# Fitting a helical minibinder to RuvC

A greasy patch bordered by lysines poses a double chemical problem: a partner must cover the hydrocarbon surface while accommodating the charges around it. The site studied here, on the bacterial crossover junction endodeoxyribonuclease RuvC, was of this kind. Its mostly helical surface mixed valine, leucine and methionine with lysine, glutamine and a loop tyrosine. The structures and binding effects described here were all computed, and none was measured.

Target sequence: MIILGIDPGTRIAGYGLIKKKSGQVIHIDNGIIDCQKIETLPGKLEHIFKSVQKLISQFHPTILAIEDIFYAKNVQSTVKLAHTRGIVILAAQMNGLEVHEISPLEVKKAVVGYGRAEKTQVQQMIKLLLKLPQIAEENASDALAVAVCVANSLRPILEKSN

Starting binder, a 78-residue miniprotein: QSYEELLASLERFLARARNVVWLSLDQGDTEAQVRAKFAQVVELAKQLFSEEFIPEPDAFMEEFLQRQMREWAEDQRQ

This is the structural model for those sequences.
């Protein structure tokens, strides 16, 4: 089972790919979708959409993991985030992925155990849990964290250990 | 931060710490390699939980690590 995590952003989106195997979570790949040289929102959305389709065609995930929209920021930031989230979810739906939306609190609890953990503590634990040689790029690390959270929530079908 | 919430947080953290140890052992890492990674887990524990809650964090985490290695070894015999 392969899970695609997406950290949606209009400047830089993060992606993470993990495999759930025999109760273990295994790192496949991670990186960014860079929109910084794209001037218009429609152009950024097109780039994100095509990039997600490419990741799906390359890695064949069956699940999209993505954070819920939460009331954490001002209205304008929420609207920009909603645009990028919507295009990512559309790409996943069109390719038959199950969409799993999770809260920032649940990500922190699943990755670190403590819902008030700092982003850096989440990033440090992701490095350890996935045996990364160094802490991944911030957006990629956040995407991996979302994917790990979803992987841990799928336990009813898995083997007992781990 | 109630005591119950801190205890639940510690239990979840330790479950993740177990996953770090077990993945390392399953991939054939030596005890020295496992301990090098676990030192980073111990530093996270100290950042997340006060000494008032875990009064000897190095000793506490060492006992946890030893228990995980024993449990992993027994699991391999089955």
């Amino acid at each position: 089972m392969i899970i695609l995590g997406i950290d949606p952003g209009t400047r830089i989106a993060g992606y993470g790919l993990i495999k759930k195997k025999s109760g273990q979570v295994i790192h496949i790949d991670n990186g960014i979708i860079d929109c910084q040289k794209i001037e218009t929102l429609p152009g950024k959305l097109e780039h994100i959409f095509k990039s997600v389709q490419k990741l799906i065609s390359q890695f064949h995930p069956t699940i999209l993991a993505i954070e819920d929209i939460f009331y954490a920021k001002n209205v304008q930031s929420t609207v920009k985030l909603a645009h990028t989230r919507g295009i990512v979810i559309l790409a996943a739906q069109m390719n038959g992925l199950e969409v799993h939306e999770i809260s920032p609190l649940e990500v922190k609890k699943a990755v670190v155990g403590y819902g008030r953990a700092e982003k850096t503590q989440v990033q440090q634990m992701i490095k350890l849990l996935l045996k990364l040689p160094q802490i991944a790029e911030e957006n990629a690390s956040d995407a991996l964290a979302v994917a790990v959270c979803v992987a841990n929530s799928l336990r009813p079908i898995l083997e007992k250990s781990n | 931060q109630s005591y119950e919430e801190l205890l639940a947080s510690l239990e979840r953290f330790l479950a993740r710490a177990r996953n770090v140890v077990w993945l390392s052992l399953d991939q054939g890492d030596t005890e020295a390699q496992v301990r090098a990674k676990f030192a980073q887990v111990v530093e996270l524990a100290k950042q997340l939980f006060s000494e008032e809650f875990i009064p000897e964090p190095d000793a506490f985490m060492e006992e946890f690590l030893q228990r995980q290695m024993r449990e992993w070894a027994e699991d391999q015999r089955q």

The binder met the target mainly through its helices 1 and 2. At each step a script edited the incumbent, meaning the best design so far, and the variant was compared with it. Edited positions always belong to the binder.

## 1. V20→L + L48→E

Looking at V20→L + L48→E, the predicted binding verdict was strongly unfavorable. V20 in helix 1 had rested against target L128 and L129, and L48 in helix 2 against target V112, Y114 and Q121. The variant could not be placed reliably on the target. Burying a carboxylate in place of leucine was a plausible cost, but the two edits could not be judged separately.

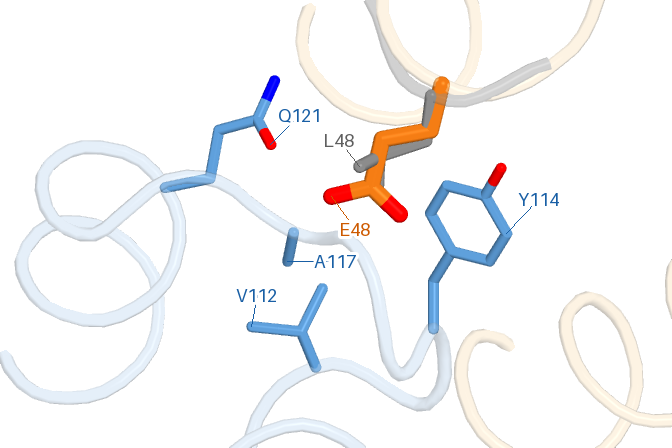
L48→E laid onto the earlier design's pose, with the old side chain gray, the new one orange and target V112, Y114, A117 and Q121 blue. These views use one predicted model apiece and draw its polar contacts as dashes; the text counts only contacts that most of the models share.

## 2. F13→L + V20→I

All told, the F13→L + V20→I variant was predicted to bind far more weakly, and its position on the target was uncertain. In helix 1, F13 had covered target V112 and M125, while V20 met target L128 and L129. Both replacements were nonpolar, so the loss suggested that shape mattered at one or both positions.

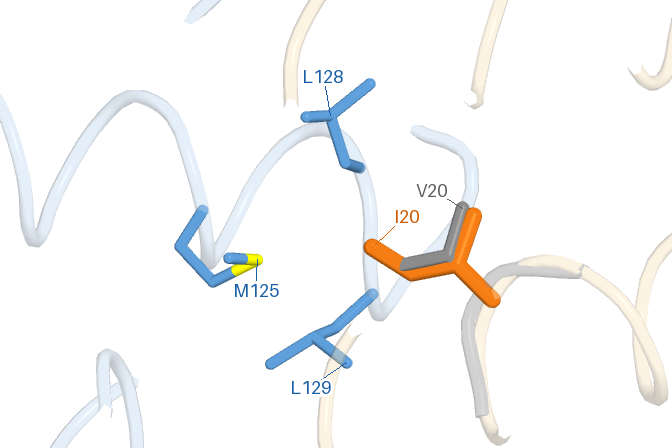
V20→I laid onto the earlier design's pose, with target M125, L128 and L129.

## 3. L23→K + L44→P

With L23→K + L44→P, predicted binding came out far weaker than for the incumbent, and no dependable complex emerged. L23 in helix 1 had lain along target K131, and L44 in helix 2 against target Q121, Q124 and M125. Either edit could have been responsible: lysine brought like charges together, and proline removed a backbone hydrogen bond donor from a helix.

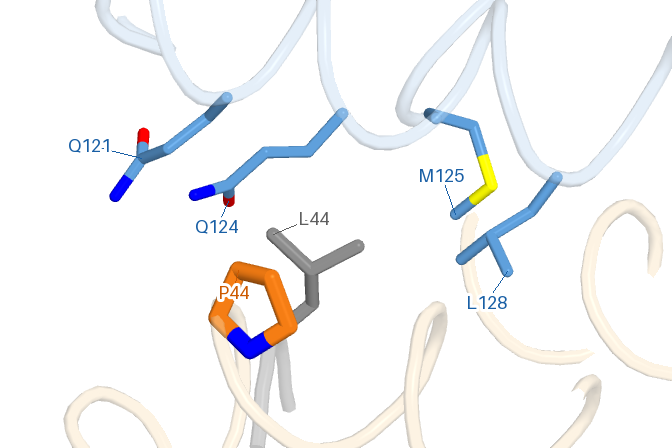
L44→P laid onto the earlier design's pose, with target Q121, Q124, M125 and L128.

## 4. S9→T + R12→A

For S9→T + R12→A, the predicted verdict was strongly unfavorable, with no trustworthy binding geometry. Both positions lay in helix 1. S9 had touched target Y114, while R12 leaned on target K109 and G113 and hydrogen-bonded to the G113 backbone. Alanine removed a like charge near K109 but could not make that bond, and threonine added bulk. Their shares of the loss were unknown.

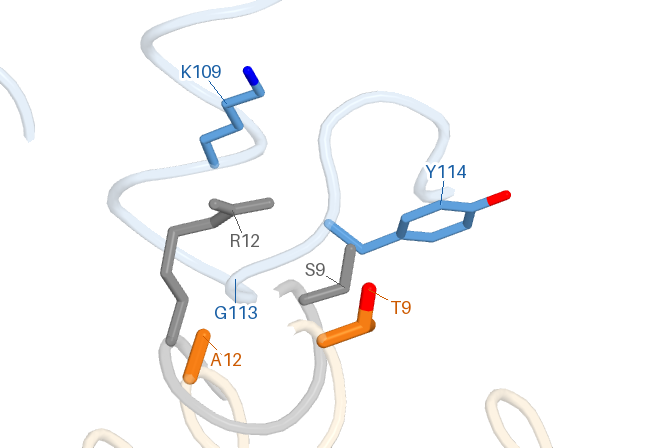
R12→A and S9→T, with target K109, G113 and Y114.

## 5. S9→W + L48→S

The S9→W + L48→S variant was expected to bind far more weakly and found no well-defined placement. S9 and L48 had both contacted target Y114, with L48 also reaching target V112 and Q121. Tryptophan may have crowded this region, or serine may have left it poorly covered, or both.

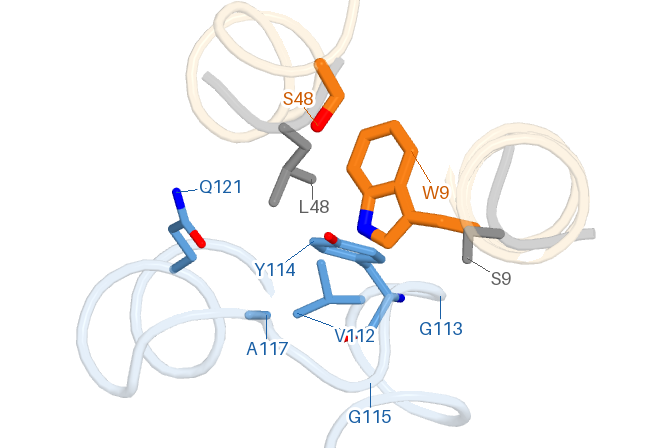
L48→S and S9→W laid onto the earlier design's pose, with target V112, G113, Y114, G115, A117 and Q121.

## 6. V20→R

With V20→R, computed binding came out far weaker than for the incumbent. Valine's contacts with target L128 and L129 gave way to an unresolved arrangement. The likely reason was that a long, charged side chain had to shed water against leucines that offered no polar partner.

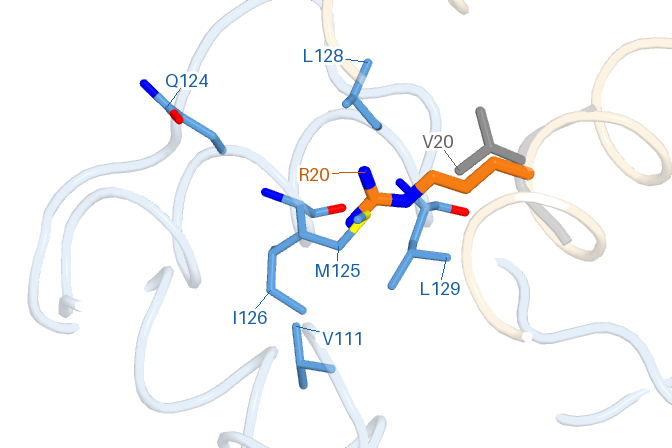
V20→R laid onto the earlier design's pose, with target V111, Q124, M125, I126, L128 and L129.

## 7. S9→L

Looking at S9→L, the predicted verdict was strongly unfavorable. Serine had fitted against target Y114, whereas the leucine variant could not be docked with any certainty. Leucine often suits an aromatic neighbor, so this single edit pointed to a shortage of room or a need for serine's polarity.

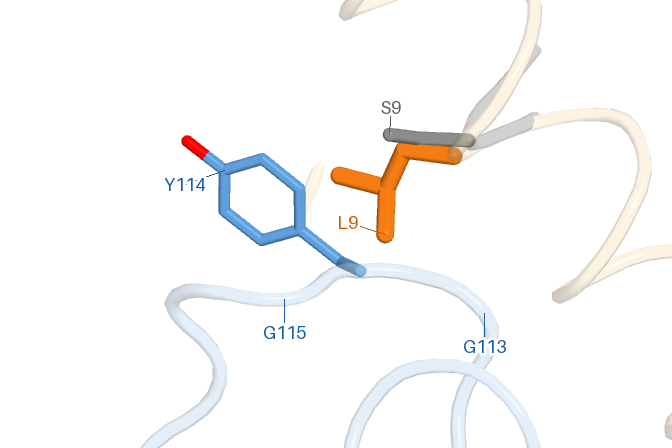
S9→L laid onto the earlier design's pose, with target G113, Y114 and G115.

## 8. D29→W

All told, the D29→W variant was predicted to bind far more weakly. From the loop after helix 1, D29 had formed a salt bridge with target K131, which tryptophan only grazed. Binder K37 gained contact with target L128, but this did not compensate. The acid was probably valuable because K37 also placed a positive charge near K131. The starting design remained the incumbent.

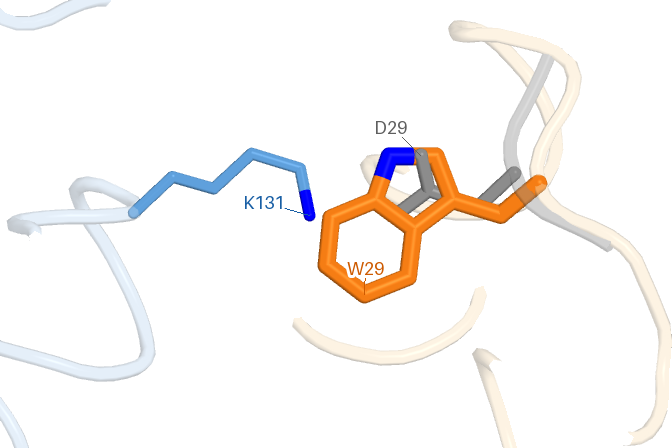
D29→W, with target K131.

## 9. A45→L

With A45→L, predicted binding came out stronger than for the incumbent, and the edit was carried forward. Neither alanine nor leucine at this helix 2 position touched the target consistently. Elsewhere, binder R16 lost contact with target M125, and binder L23 with target K131. The contacts did not explain the gain, although better packing within the binder was one possibility.

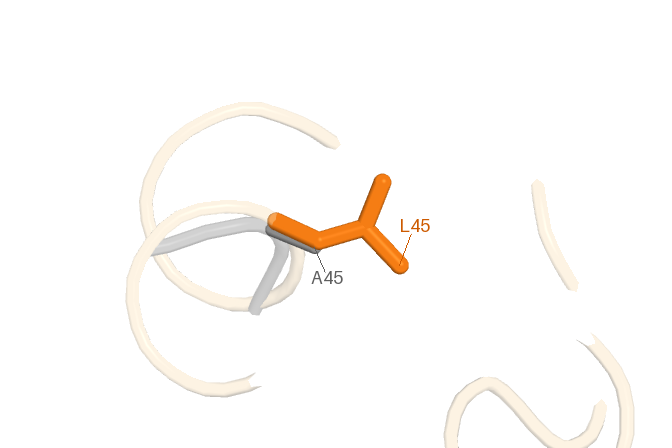
A45→L, with no target residue close enough to be drawn.

## 10. S9→W

For S9→W alone, the predicted verdict was strongly unfavorable. Tryptophan kept serine's contact with target Y114 and added target G113. Farther along helix 1, however, R12 lost contact with target K109, F13 with target V112, and R16 with target V111. The large ring apparently wedged the helix away from the surface, consistent with the poor showing of every larger residue tried here. The edit was dropped.

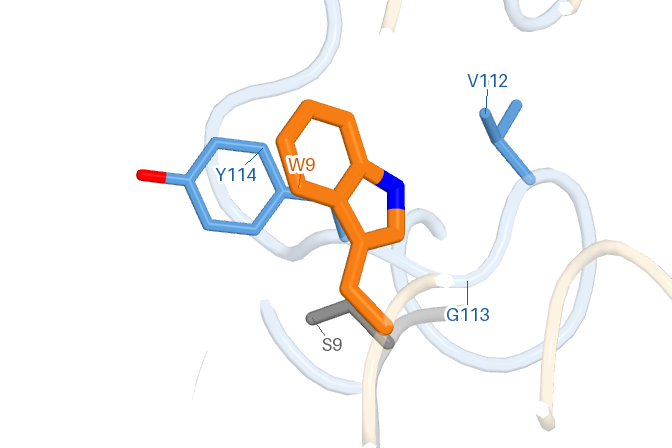
S9→W, with target V112, G113 and Y114.

## 11. D26→T + Q40→E

The D26→T + Q40→E variant was predicted to bind more strongly and became the incumbent. In helix 1, threonine preserved aspartate's hydrogen bond to target Q24. In helix 2, glutamate retained glutamine's contact with target L128 and added a salt bridge to target K127. Binder L23 also regained target K131. The new ion pair was an attractive explanation, since it required almost no change in size, but neither edit was tested alone.

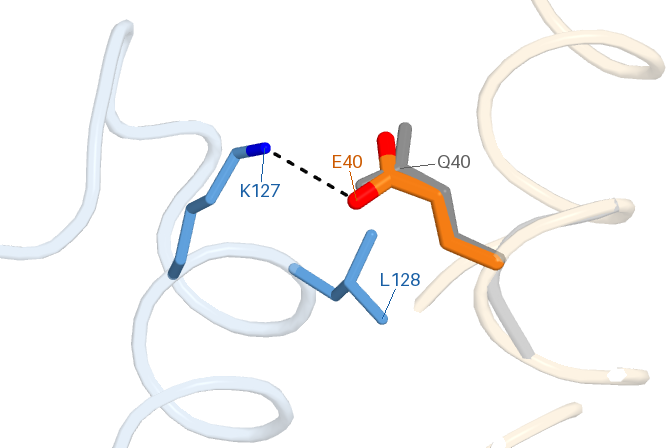
Q40→E, with target K127 and L128.

## 12. K37→R

With K37→R, modelled binding came out stronger than for the incumbent, and arginine was kept. The helix 2 lysine had touched target L128 while holding its charge near target K131. Arginine shared that like-charge proximity, but lay against K131 and donated a hydrogen bond to the L128 backbone. Binder T26 also settled against target Q24. Since the charge was unchanged, a better local fit seemed the likelier source of the gain.

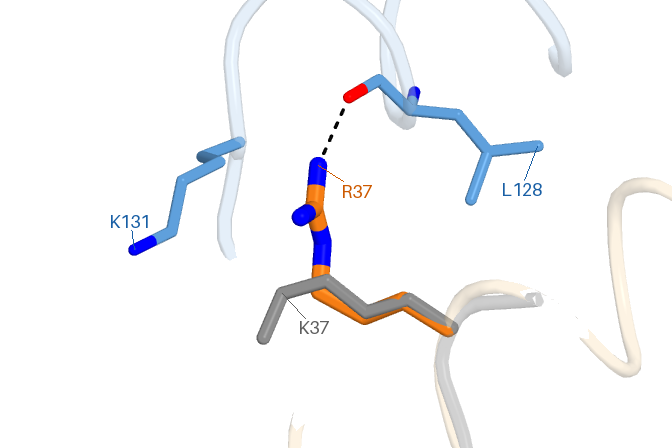
K37→R, with target L128 and K131.

## 13. L44→Q

Looking at L44→Q, the predicted verdict was strongly unfavorable. Leucine had nestled among target Q121, Q124 and M125, and the variant had no reliable bound orientation. Nearby glutamines evidently did not make this a home for an amide. Leucine's branched hydrocarbon probably suited the methionine and the aliphatic stems of those glutamines.

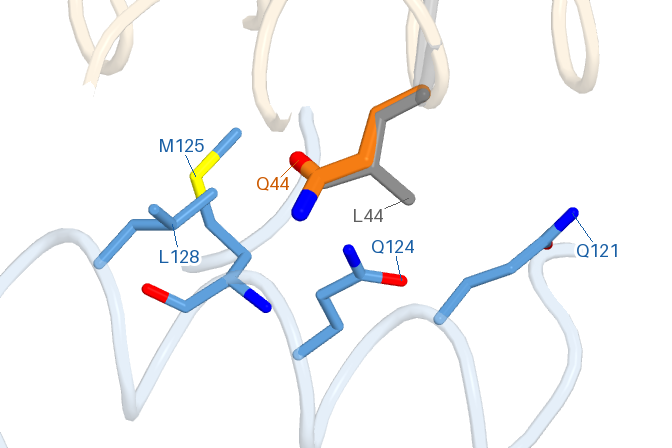
L44→Q laid onto the earlier design's pose, with target Q121, Q124, M125 and L128.

## 14. R16→Y

All told, the R16→Y variant was predicted to bind far more weakly. The helix 1 arginine had hydrogen-bonded to the backbone of target A110 and touched target V111 and L129. Tyrosine kept these interactions, rested against target A110 and N152, and hydrogen-bonded to N152, while binder L48 reached target A117. However, binder R12 lost contact with target K109, L23 lost target K131, and T26 lost its hydrogen bond to target Q24. The rigid ring may have won its local contacts by shifting the whole helix.

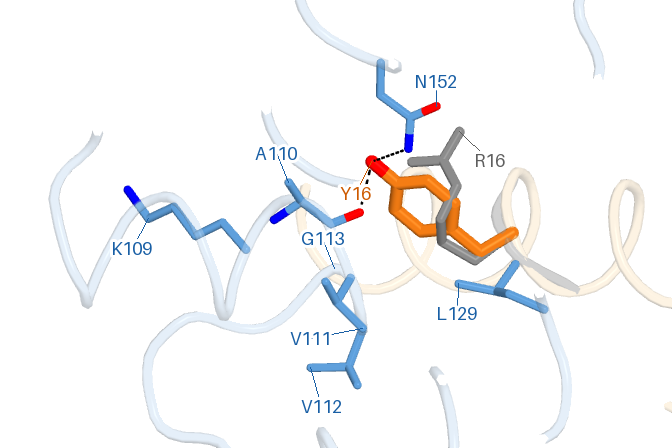
R16→Y, with target K109, A110, V111, V112, G113, L129 and N152.

## 15. T26→K + D29→E

With T26→K + D29→E, predicted binding came out weaker than for the incumbent. Lysine merely brushed target Q24, giving up threonine's hydrogen bond, while glutamate maintained the salt bridge to target K131. Binder R16 gained contact with target M125 and Q27 with target K131, but R37 lost its bond to the target L128 backbone. The missing hydrogen bonds may have mattered, though neither edit could be singled out.

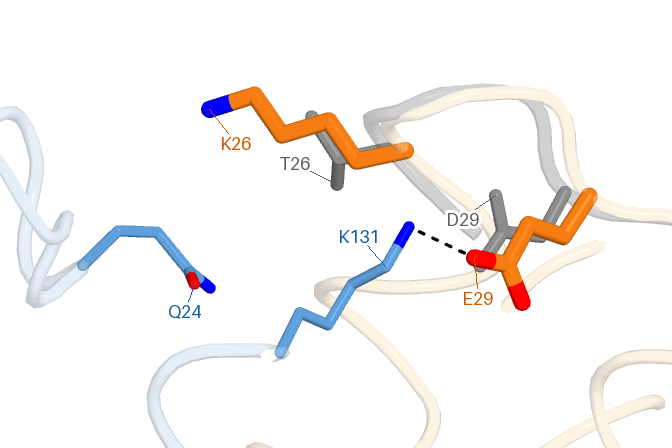
T26→K and D29→E, with target Q24 and K131.

## 16. T26→P

For T26→P, the predicted verdict was strongly unfavorable. Threonine had touched and hydrogen-bonded to target Q24, whereas the proline variant yielded no credible complex. Proline lacked a polar side chain for that bond and probably also distorted the end of helix 1.

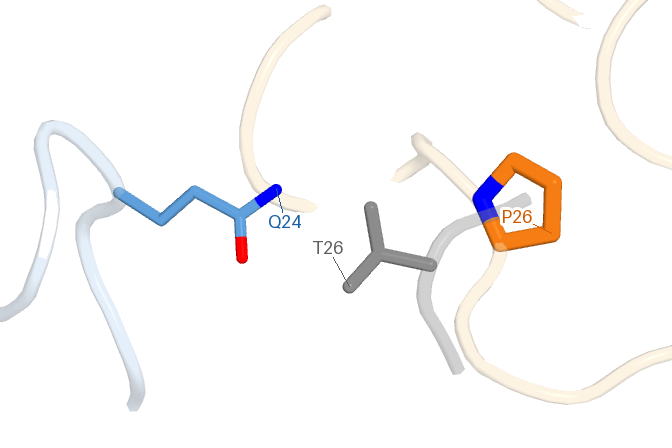
T26→P laid onto the earlier design's pose, with target Q24.

## 17. V20→I

The V20→I variant was predicted to bind about as well as the incumbent and was not adopted. Isoleucine kept valine's contacts with target L128 and L129 and extended to target M125, so a slightly larger β-branched residue appeared to fit without benefit. This cast suspicion on F13→L in step 2, although the rest of the binder had changed since then.

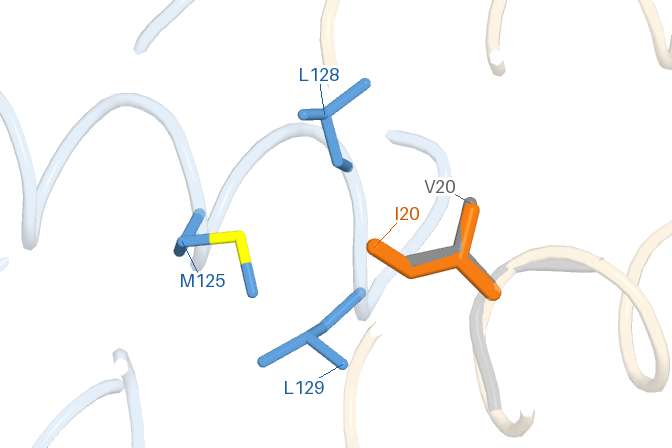
V20→I, with target M125, L128 and L129.

## 18. R37→L

With R37→L, predicted binding came out about equal to the incumbent, which stayed in place. Leucine rested against target L128, giving up arginine's backbone hydrogen bond and its contact with target K131, but also removing the like charge. These effects may have cancelled. A positive charge was apparently not required here.

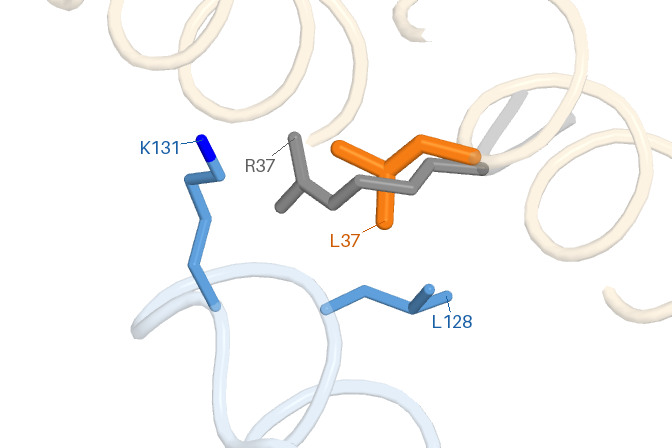
R37→L, with target L128 and K131.

## The resulting design

The best design overall was the incumbent from step 12, carrying D26→T + K37→R + Q40→E + A45→L. It was predicted to bind far more strongly than the starting design, and its interface was modelled with confidence.

Final sequence: QSYEELLASLERFLARARNVVWLSLTQGDTEAQVRARFAEVVELLKQLFSEEFIPEPDAFMEEFLQRQMREWAEDQRQ

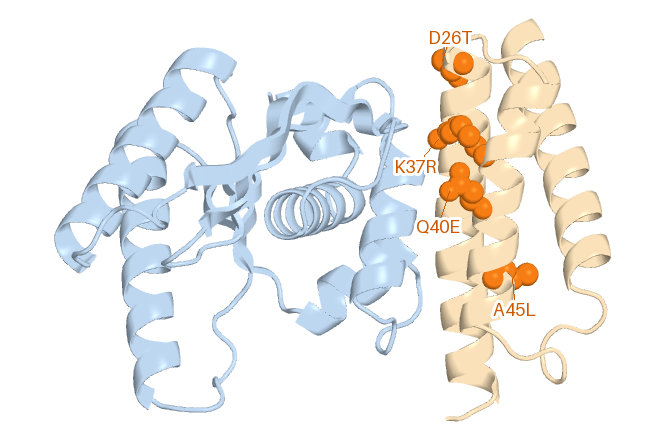
The whole final complex, with the target pale blue, the binder pale orange and the side chains that differ from the start as orange spheres.

## What this target asked of a binder

The predictions favored a nonpolar center over target V112, M125, L128 and L129, supplied by binder F13, V20, L44 and L48. Position 20 accepted valine or isoleucine and position 44 preferred leucine, while the evidence for F13 and L48 came only from paired edits. Beside target Y114, position 9 did best as a small serine. Binder R12 and R16 reached the target backbone at G113 and A110, and leucine at position 45 helped without directly meeting the target.

At the rim, the predictions favored acids at binder positions 29 and 40, facing target K131 and K127, and a short hydrogen-bonding residue at position 26, facing target Q24. Support for the choices at 26 and 40 was shared between them. Position 37 did better with arginine than lysine, and about as well with leucine.

The predictions disfavored charged or polar replacements in the center, proline in the contacting helices, bulk at position 9 and tryptophan in place of the loop acid. They also warned against aromatic rings at positions 9 and 16, whose new contacts came with losses elsewhere along helix 1.